The target is an SseB family protein from Erysipelotrichaceae, possibly a single domain of it: MKRHDENEQIQNPKQLQLLLDQRRLPLTPEGEQKVLQQLAATVSSSHFLAVIQPVPEMSGSPEVPADHISHVTLLQADGKRYLPVFSCEEMMQYMPGKIDEHMQLYWADIVDLASFLSINRNVEAAVVNPGKDDLVLDLPLLTNLLNQYNTSPFIQA

The starting design is a 63-residue minibinder: MPRRPPLTFEPYDPDGGDDEARYFAASFGSPEYRQRARALARLARRLSPEEQRELRNYSLRPP

In silico complex, binder last:
Amino acid sequence: MKRHDENEQIQNPKQLQLLLDQRRLPLTPEGEQKVLQQLAATVSSSHFLAVIQPVPEMSGSPEVPADHISHVTLLQADGKRYLPVFSCEEMMQYMPGKIDEHMQLYWADIVDLASFLSINRNVEAAVVNPGKDDLVLDLPLLTNLLNQYNTSPFIQA
Amino acid sequence: MPRRPPLTFEPYDPDGGDDEARYFAASFGSPEYRQRARALARLARRLSPEEQRELRNYSLRPP
Repeated sequence: MKRHDENEQIQNPKQLQLLLDQRRLPLTPEGEQKVLQQLAATVSSSHFLAVIQPVPEMSGSPEVPADHISHVTLLQADGKRYLPVFSCEEMMQYMPGKIDEHMQLYWADIVDLASFLSINRNVEAAVVNPGKDDLVLDLPLLTNLLNQYNTSPFIQA
Repeated sequence: MPRRPPLTFEPYDPDGGDDEARYFAASFGSPEYRQRARALARLARRLSPEEQRELRNYSLRPP
């Protein structure tokens, strides 16, 4: 029996991972287009884990308001900064470096990622599953995905 | 279209000798910032096939 929480299934790590694996394959032009189209739609409906440090008052709280986040974990490559995000907690094992024990996980959708990048212009892009899939989502791509797949944020069931 | 070379990610750890880097407290989730992102999205256009290929542009690491 299915719970009323169908939104839990917006996170579809098996579907996302299947598409990310297919992205590696040598595909025909038609096959590539199908995989990338499905990946665009799937990314647009996915939630991703970011690694954050809350302000001290919220340390350890299961829900941290956005204005109570003091730091986020970043990576660097080629002199540019990147926001690591993960499709699930298991994917954190592939990230280079260690995550400080004071950090905690924060669920973000692509609206949050676009918001972050639009404000923090010194961060080049989000990267999904760094060290494994390395899917780069910069602000132009995120806004195009939102335009195409996510036209109304709150009324969608 | 040729793929970009793969990125090699490293931890970003601001120098402790500089003022402590402040990563942007208003970075996620507030309704105001989310609404701004959606406003930017309304000005964007639909993905072209070329833009869709950005989902594949970096060379993938071998397993």

All structures and outcomes here are computed, from predicted complexes assessed at the interface, and none is measured.

The binder begins with a long loop. Its L7, F9 and Y12 lie along target strand and loop residues including L74, L75, A77 and Y82, while the backbones of binder E10 and Y12 pair with target Q76 and L74. Binder F28 sits in a largely hydrophobic patch that includes target V72, L83, Y106 and F116. The binder's first helix runs past target V111 and S115, and its second reaches target R23, L36 and L141. Each trial is compared with the baseline, the best design so far.

What does F9N+Y33D+L60D do to the starting design?

Result: The model rates it less likely to bind. Binder F9 lay against target L75, A77, Y82, V127, P130 and D134. Asparagine keeps only L75 of these, turning to G97 and the backbone of target L74 and K98. Binder D33 loses the hydrogen bond to target S115, D60 lets go of target R23 and R24, and the binder settles differently. Trading large side chains for small polar ones probably costs buried surface.

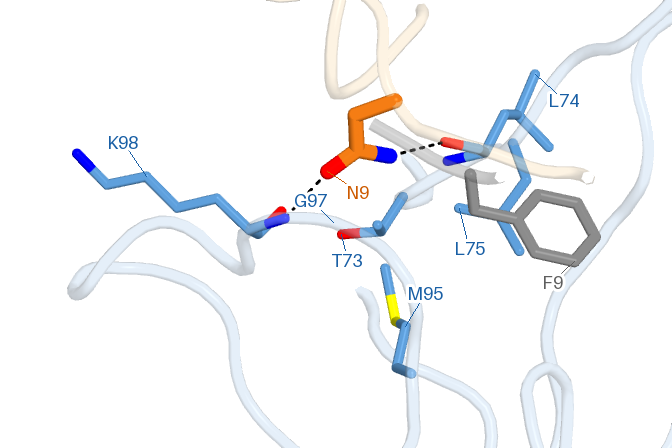
F9N near target L74, L75 and K98, with the old binder laid onto the new pose, the old side chain gray, the new one orange and target residues blue. Only one of the repeated predictions is pictured each time, with dashes for its possible hydrogen bonds; only those that persist from model to model count as bonds in the text.

How does G29Q+L60Y fare?

Result: Binding becomes far less likely, by the model, which cannot place the binder with confidence. Binder G29 gave a backbone hydrogen bond to target D112, and L60 rested against target R23 and R24. Glycine allows tight turns that glutamine may not, though the tyrosine could also be responsible.

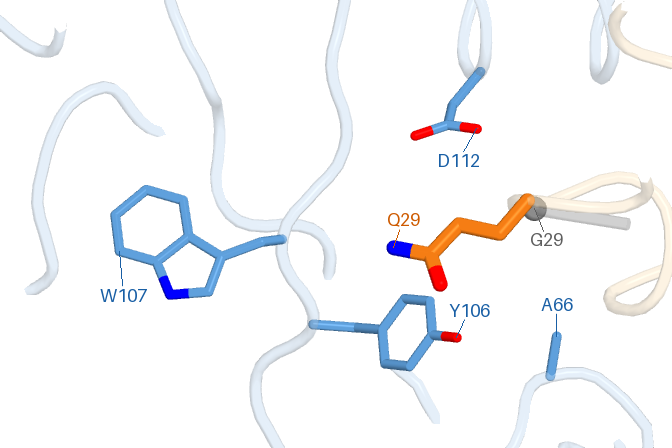
G29Q with target A66, Y106, W107 and D112.

What happens with F9Y+L60D?

Result: This variant is predicted to be less likely to bind. Binder Y9 keeps most of phenylalanine's partners, exchanging target D134 for P96. Binder D60 again has no lasting contact, although its charge might seem suited to target R23 and R24. That makes position 60 the likelier cause.

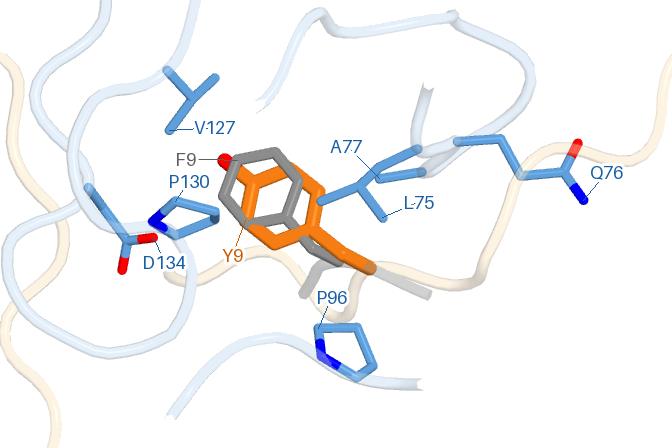
F9Y among target L75, A77, P96, V127 and P130.

And E51N+L60E?

Result: The modelled chance of binding falls. Binder N51 loses glutamate's hydrogen bond to target N144, and E60 finds no regular partner. Leucine may have suited the greasy stems of target R23 and R24 better than an acid suits their charged tips.

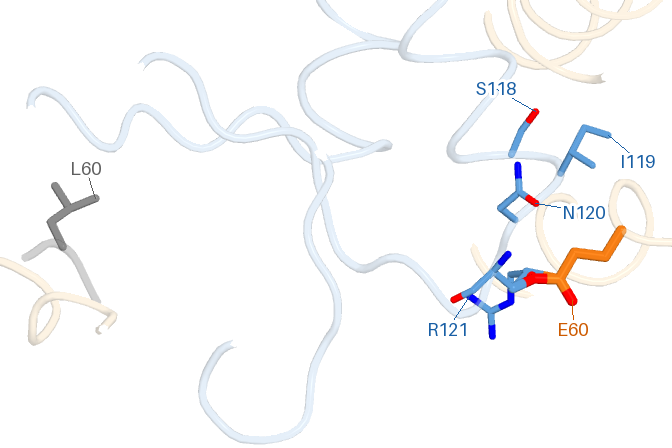
L60E, with the old binder laid onto the new pose and target S118, I119, N120 and R121 drawn.

What comes of P11R+R34M?

Result: The design is about as likely to bind as before, by the model, and the baseline stays. Binder R11 gives up target Q76 and P96 for T73, the K98 backbone and a salt bridge to D100. Binder M34 loses arginine's salt bridges to target D109 and D112 and touches F154 instead. The binder repositions, and gains may offset losses.

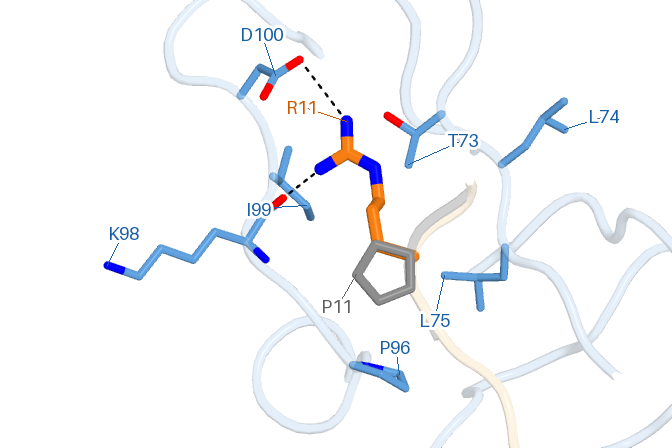
P11R near target T73, K98 and D100.

Where does Y12L+Y23A leave the design?

Result: It is less likely to bind in the model. Binder L12 retains tyrosine's backbone pairing and its neighbours, target L74, L75, Q76 and R81. Binder A23 no longer reaches target L74, and the hydrogen bond from binder P11 to target Q76 disappears. The lost rings may have covered this surface more fully.

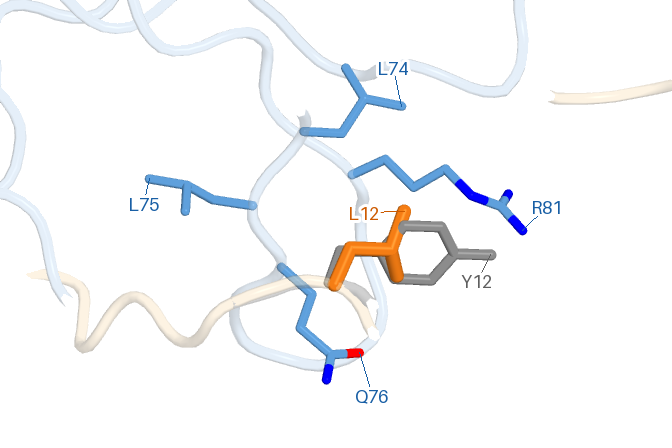
Y12L beside target L74, L75, Q76 and R81.

What is the effect of Y33I+R46A?

Result: The model finds binding less likely. Binder I33 still meets target S115 and I119, and A46 bonds through its backbone to target N147, which arginine only grazed. These local contacts do not explain the decline. It may stem from binder F28 losing target V72 and L83, and binder G29 losing its bond to target D112.

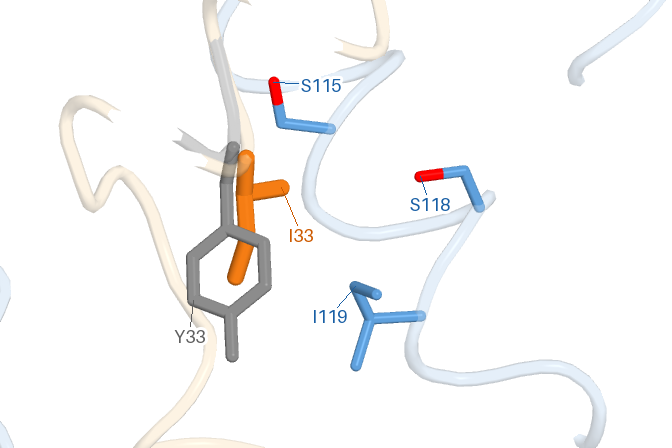
Y33I with target S115, S118 and I119.

How about L7N+E10H+S27L?

Result: By the model, the design is far less likely to bind, and no reliable complex emerges. In the baseline, binder L7 leans on target A77 and Y82, E10 pairs with the target Q76 backbone, and S27 touches target F116. A polar residue at 7 or extra bulk at 27 could be disruptive, but the swaps cannot be separated.

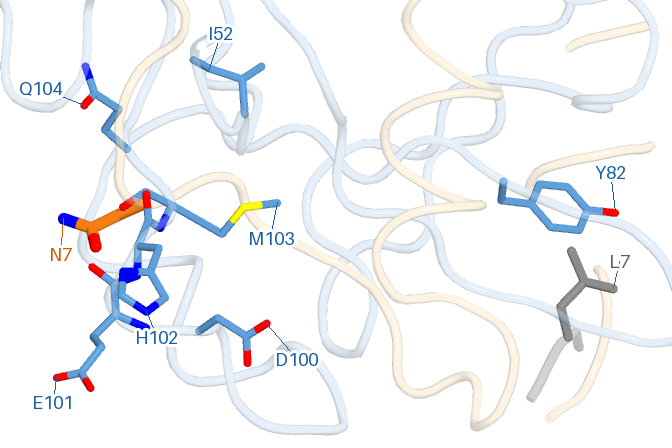
L7N, with the variant laid onto the earlier design's pose, near target I52, Y82 and M103.

What does Y12I+E51L+L60K bring?

Result: Predicted binding is less likely. Binder I12 keeps tyrosine's partners, L51 touches target N144 without the former hydrogen bond, and K60 bonds to the target R23 backbone while staying against R24. As in the Y12L trial, binder P11 loses its bond to target Q76. Lysine also puts positive charge beside arginines, which may be unfavorable.

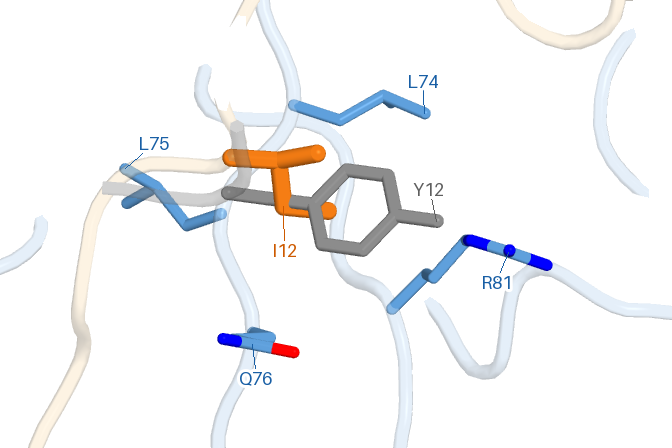
Y12I beside target L74, L75, Q76 and R81.

What follows from Y23D+A37V+A41Y?

Result: The variant is far less likely to bind, by the model, and its placement is uncertain. Binder Y23 covered target L74. On the binder's first helix, A37 faced target A114 and S115, and A41 faced target T143 and L146. Alanines let a helix approach closely, so larger side chains plausibly push it away, though the aspartate may contribute.

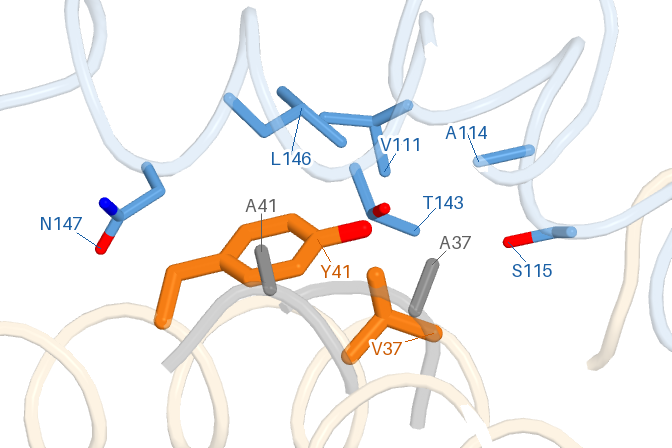
A41Y and A37V with target A114, S115, T143, L146 and N147.

How does the model respond to F9V+E10Q?

Result: It judges binding far less likely and finds no dependable arrangement. Valine is probably too short to span the surface that binder F9 covered, from target L75 to V127 and P130. Binder E10 bonded through its backbone, which glutamine could also do, so suspicion falls more on position 9.

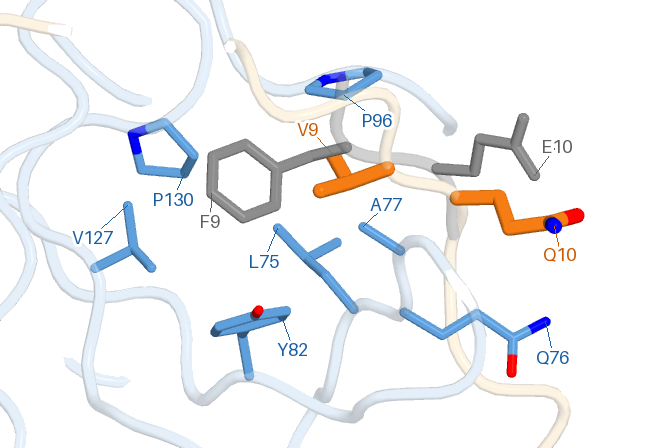
F9V and E10Q near target L75, Q76, A77, Y82 and V127.

What changes with Y23L+F28L+R61P?

Result: The predicted likelihood of binding is essentially unchanged, so the baseline stands. Binder L23 keeps target L74 and adds N120. Binder L28 holds target Y106, D112 and F116 but misses others, including V72 and L83. Binder P61 loses arginine's links to target R24 and D134. The contacts do not explain why these losses cost so little.

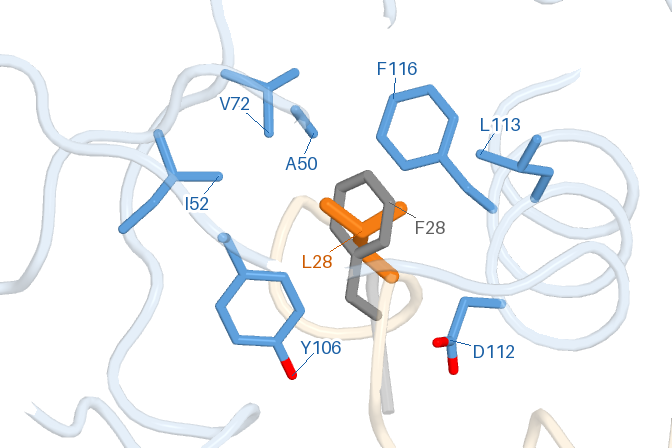
F28L among target V72, Y106, D112 and F116.

What about F9Y+P11L+R34S?

Result: The design is more likely to bind, by the model, and becomes the baseline with all three swaps. Binder Y9 keeps target L75, A77, Y82 and V127, while L11 meets target G97 in place of Q76 and P96. Binder S34 gives up the salt bridges to target D109 and D112. The binder shifts, and its R4 gains target V136 and a salt bridge to D138. Removing proline may free the loop to settle better, but no swap is tested alone.

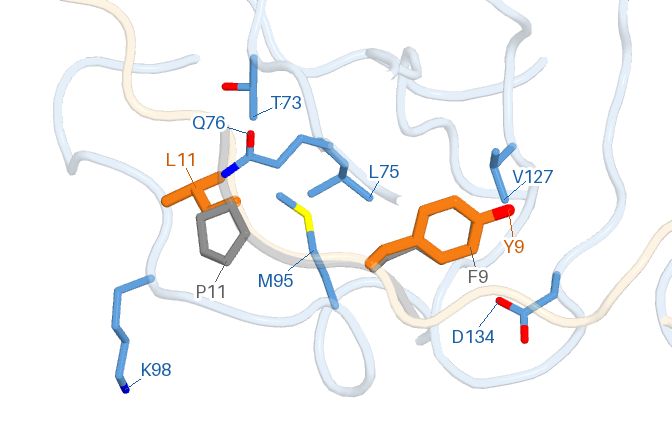
F9Y and P11L near target L75, Q76, M95, K98 and V127.

How does Y12W+Q52N+L60Y compare with this baseline?

Result: It is far less likely to bind, by the model, with no trustworthy fit. Binder Q52 only brushed target N144 and Q148. Binder Y12 lay against target L74, L75, Q76 and R81, and L60 had moved against target L36 and A40. Larger rings may crowd either site.

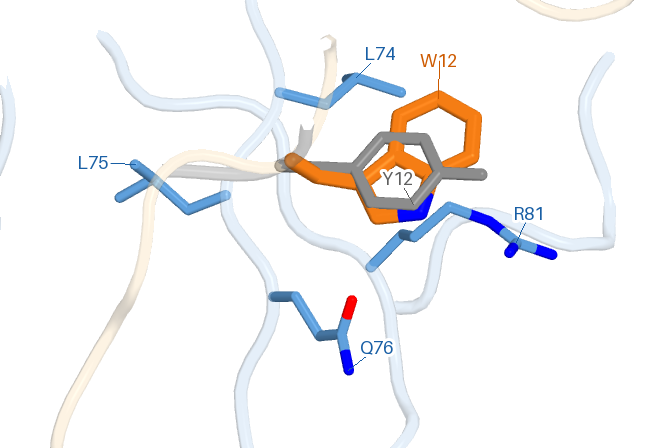
Y12W with target L74, L75, Q76 and R81.

What do the swaps S27A+S30N do?

Result: The computed likelihood of binding drops sharply. In this baseline, binder S27 hydrogen-bonds to target N120, which alanine's side chain cannot do, though it touches target F116 and I119. Binder N30 loses a faint contact with target A66, and the salt bridge from binder R4 to target D138 goes. The missing hydroxyl may matter, but these changes hardly account for so large a fall.

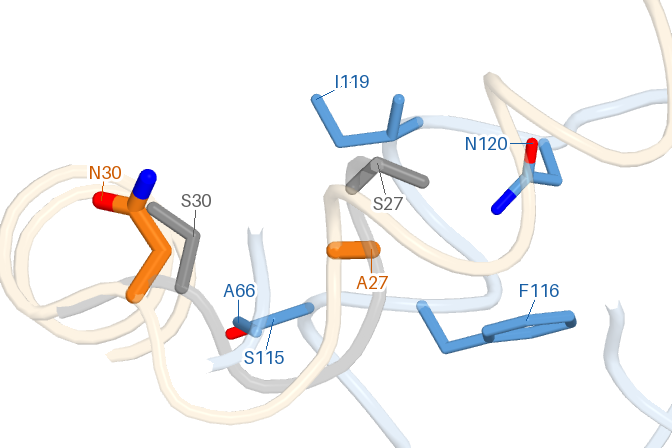
S27A and S30N near target A66, F116, I119 and N120.

And if the swaps are L11I+R46L+P63K?

Result: The model makes this one less likely to bind. Binder I11 keeps target G97 and adds K98, while L46 loses a marginal contact with target N147. Binder K63 brings positive charge near target R23, and binder R4 loses target V136 and D138. Repulsion and the loosened N-terminus are both plausible causes.

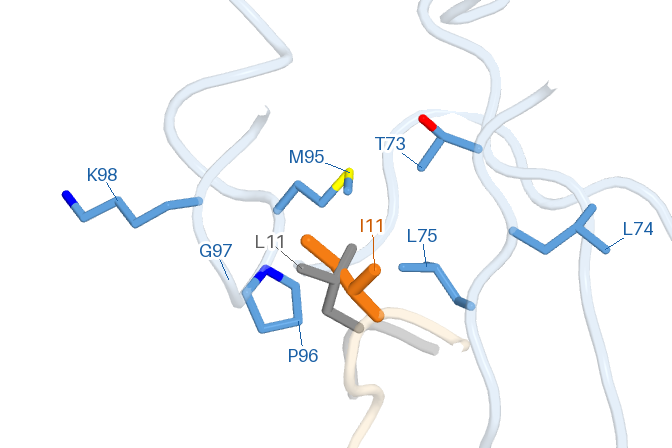
L11I beside target P96, G97 and K98.

What happens with S34R+R56W?

Result: Binding is more likely, by the model, and both swaps enter the baseline. Binder R34 returns, restoring its salt bridges to target D109 and D112 and its contact with V111. Binder R56 touched only target L36, whereas tryptophan spreads across target Q37, A40, L145 and Y149 and hydrogen-bonds to N144. A broad ring with a hydrogen-bond donor seems suited to this partly polar surface between helices, though the credit cannot be divided.

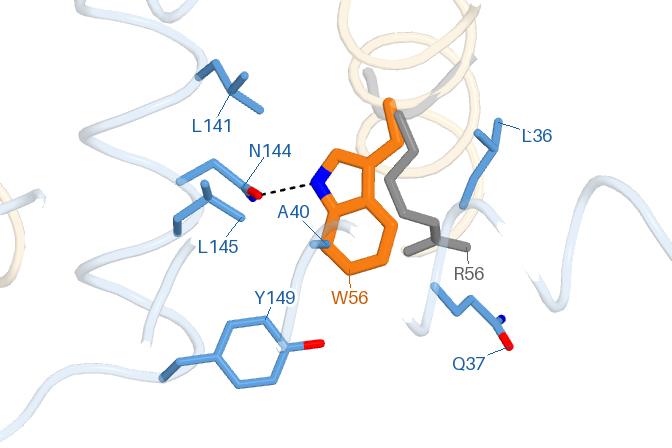
R56W among target Q37, A40, N144, L145 and Y149.

How does E20R+A26R+F28V turn out?

Result: The variant is predicted to be less likely to bind. Neither new arginine finds a lasting partner, where binder E20 and A26 had only glancing contacts. Binder V28 retains just target Y106 and F116. Since leucine was tolerated here in an earlier combination, valine may be too short, or the arginines may be the cause.

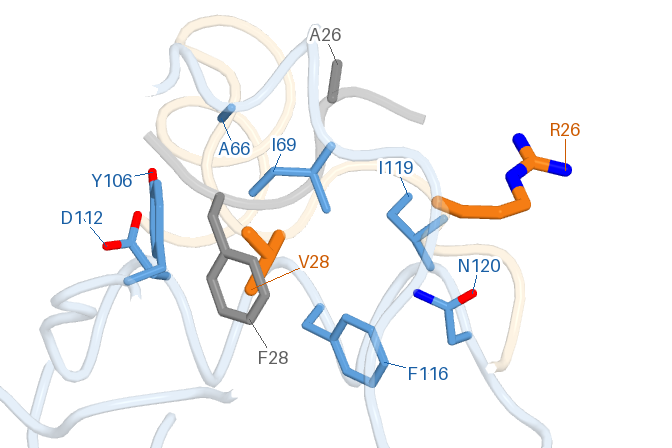
F28V and A26R near target A66, I69, Y106 and F116.

The best design is the baseline reached with S34R+R56W. It differs from the start by F9Y+P11L+R56W and is far more likely to bind, by the model, with a confidently predicted interface: MPRRPPLTYELYDPDGGDDEARYFAASFGSPEYRQRARALARLARRLSPEEQRELWNYSLRPP

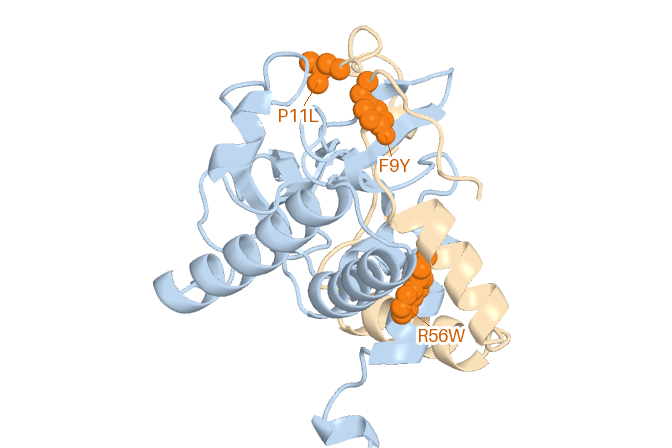
The final complex, with the target pale blue, the binder pale orange and the side chains that differ from the start as orange spheres.

What does this target want from a binder?

Because swaps always came in groups, advice on single positions is inference. The predictions favor an extended binder loop paired with the backbone of target L74 and Q76, with leucine at 7, an aromatic ring at 9, leucine at 11 and tyrosine at 12. Binder position 28 suits a sizeable hydrophobic residue against target Y106 and F116, with phenylalanine reaching furthest.

On the binder's helices, they favor tryptophan at 56, against target A40, L145 and Y149, and leucine at 60. Arginine at 34 complements target D109 and D112, although designs without it also fared well.

The predictions weigh against small side chains at binder position 9, charged residues or tyrosine at 60, and added positive charge near target R23. They also favor keeping binder S27, G29, A37 and A41, since every trial that replaced one of these small residues was far less likely to bind in the model.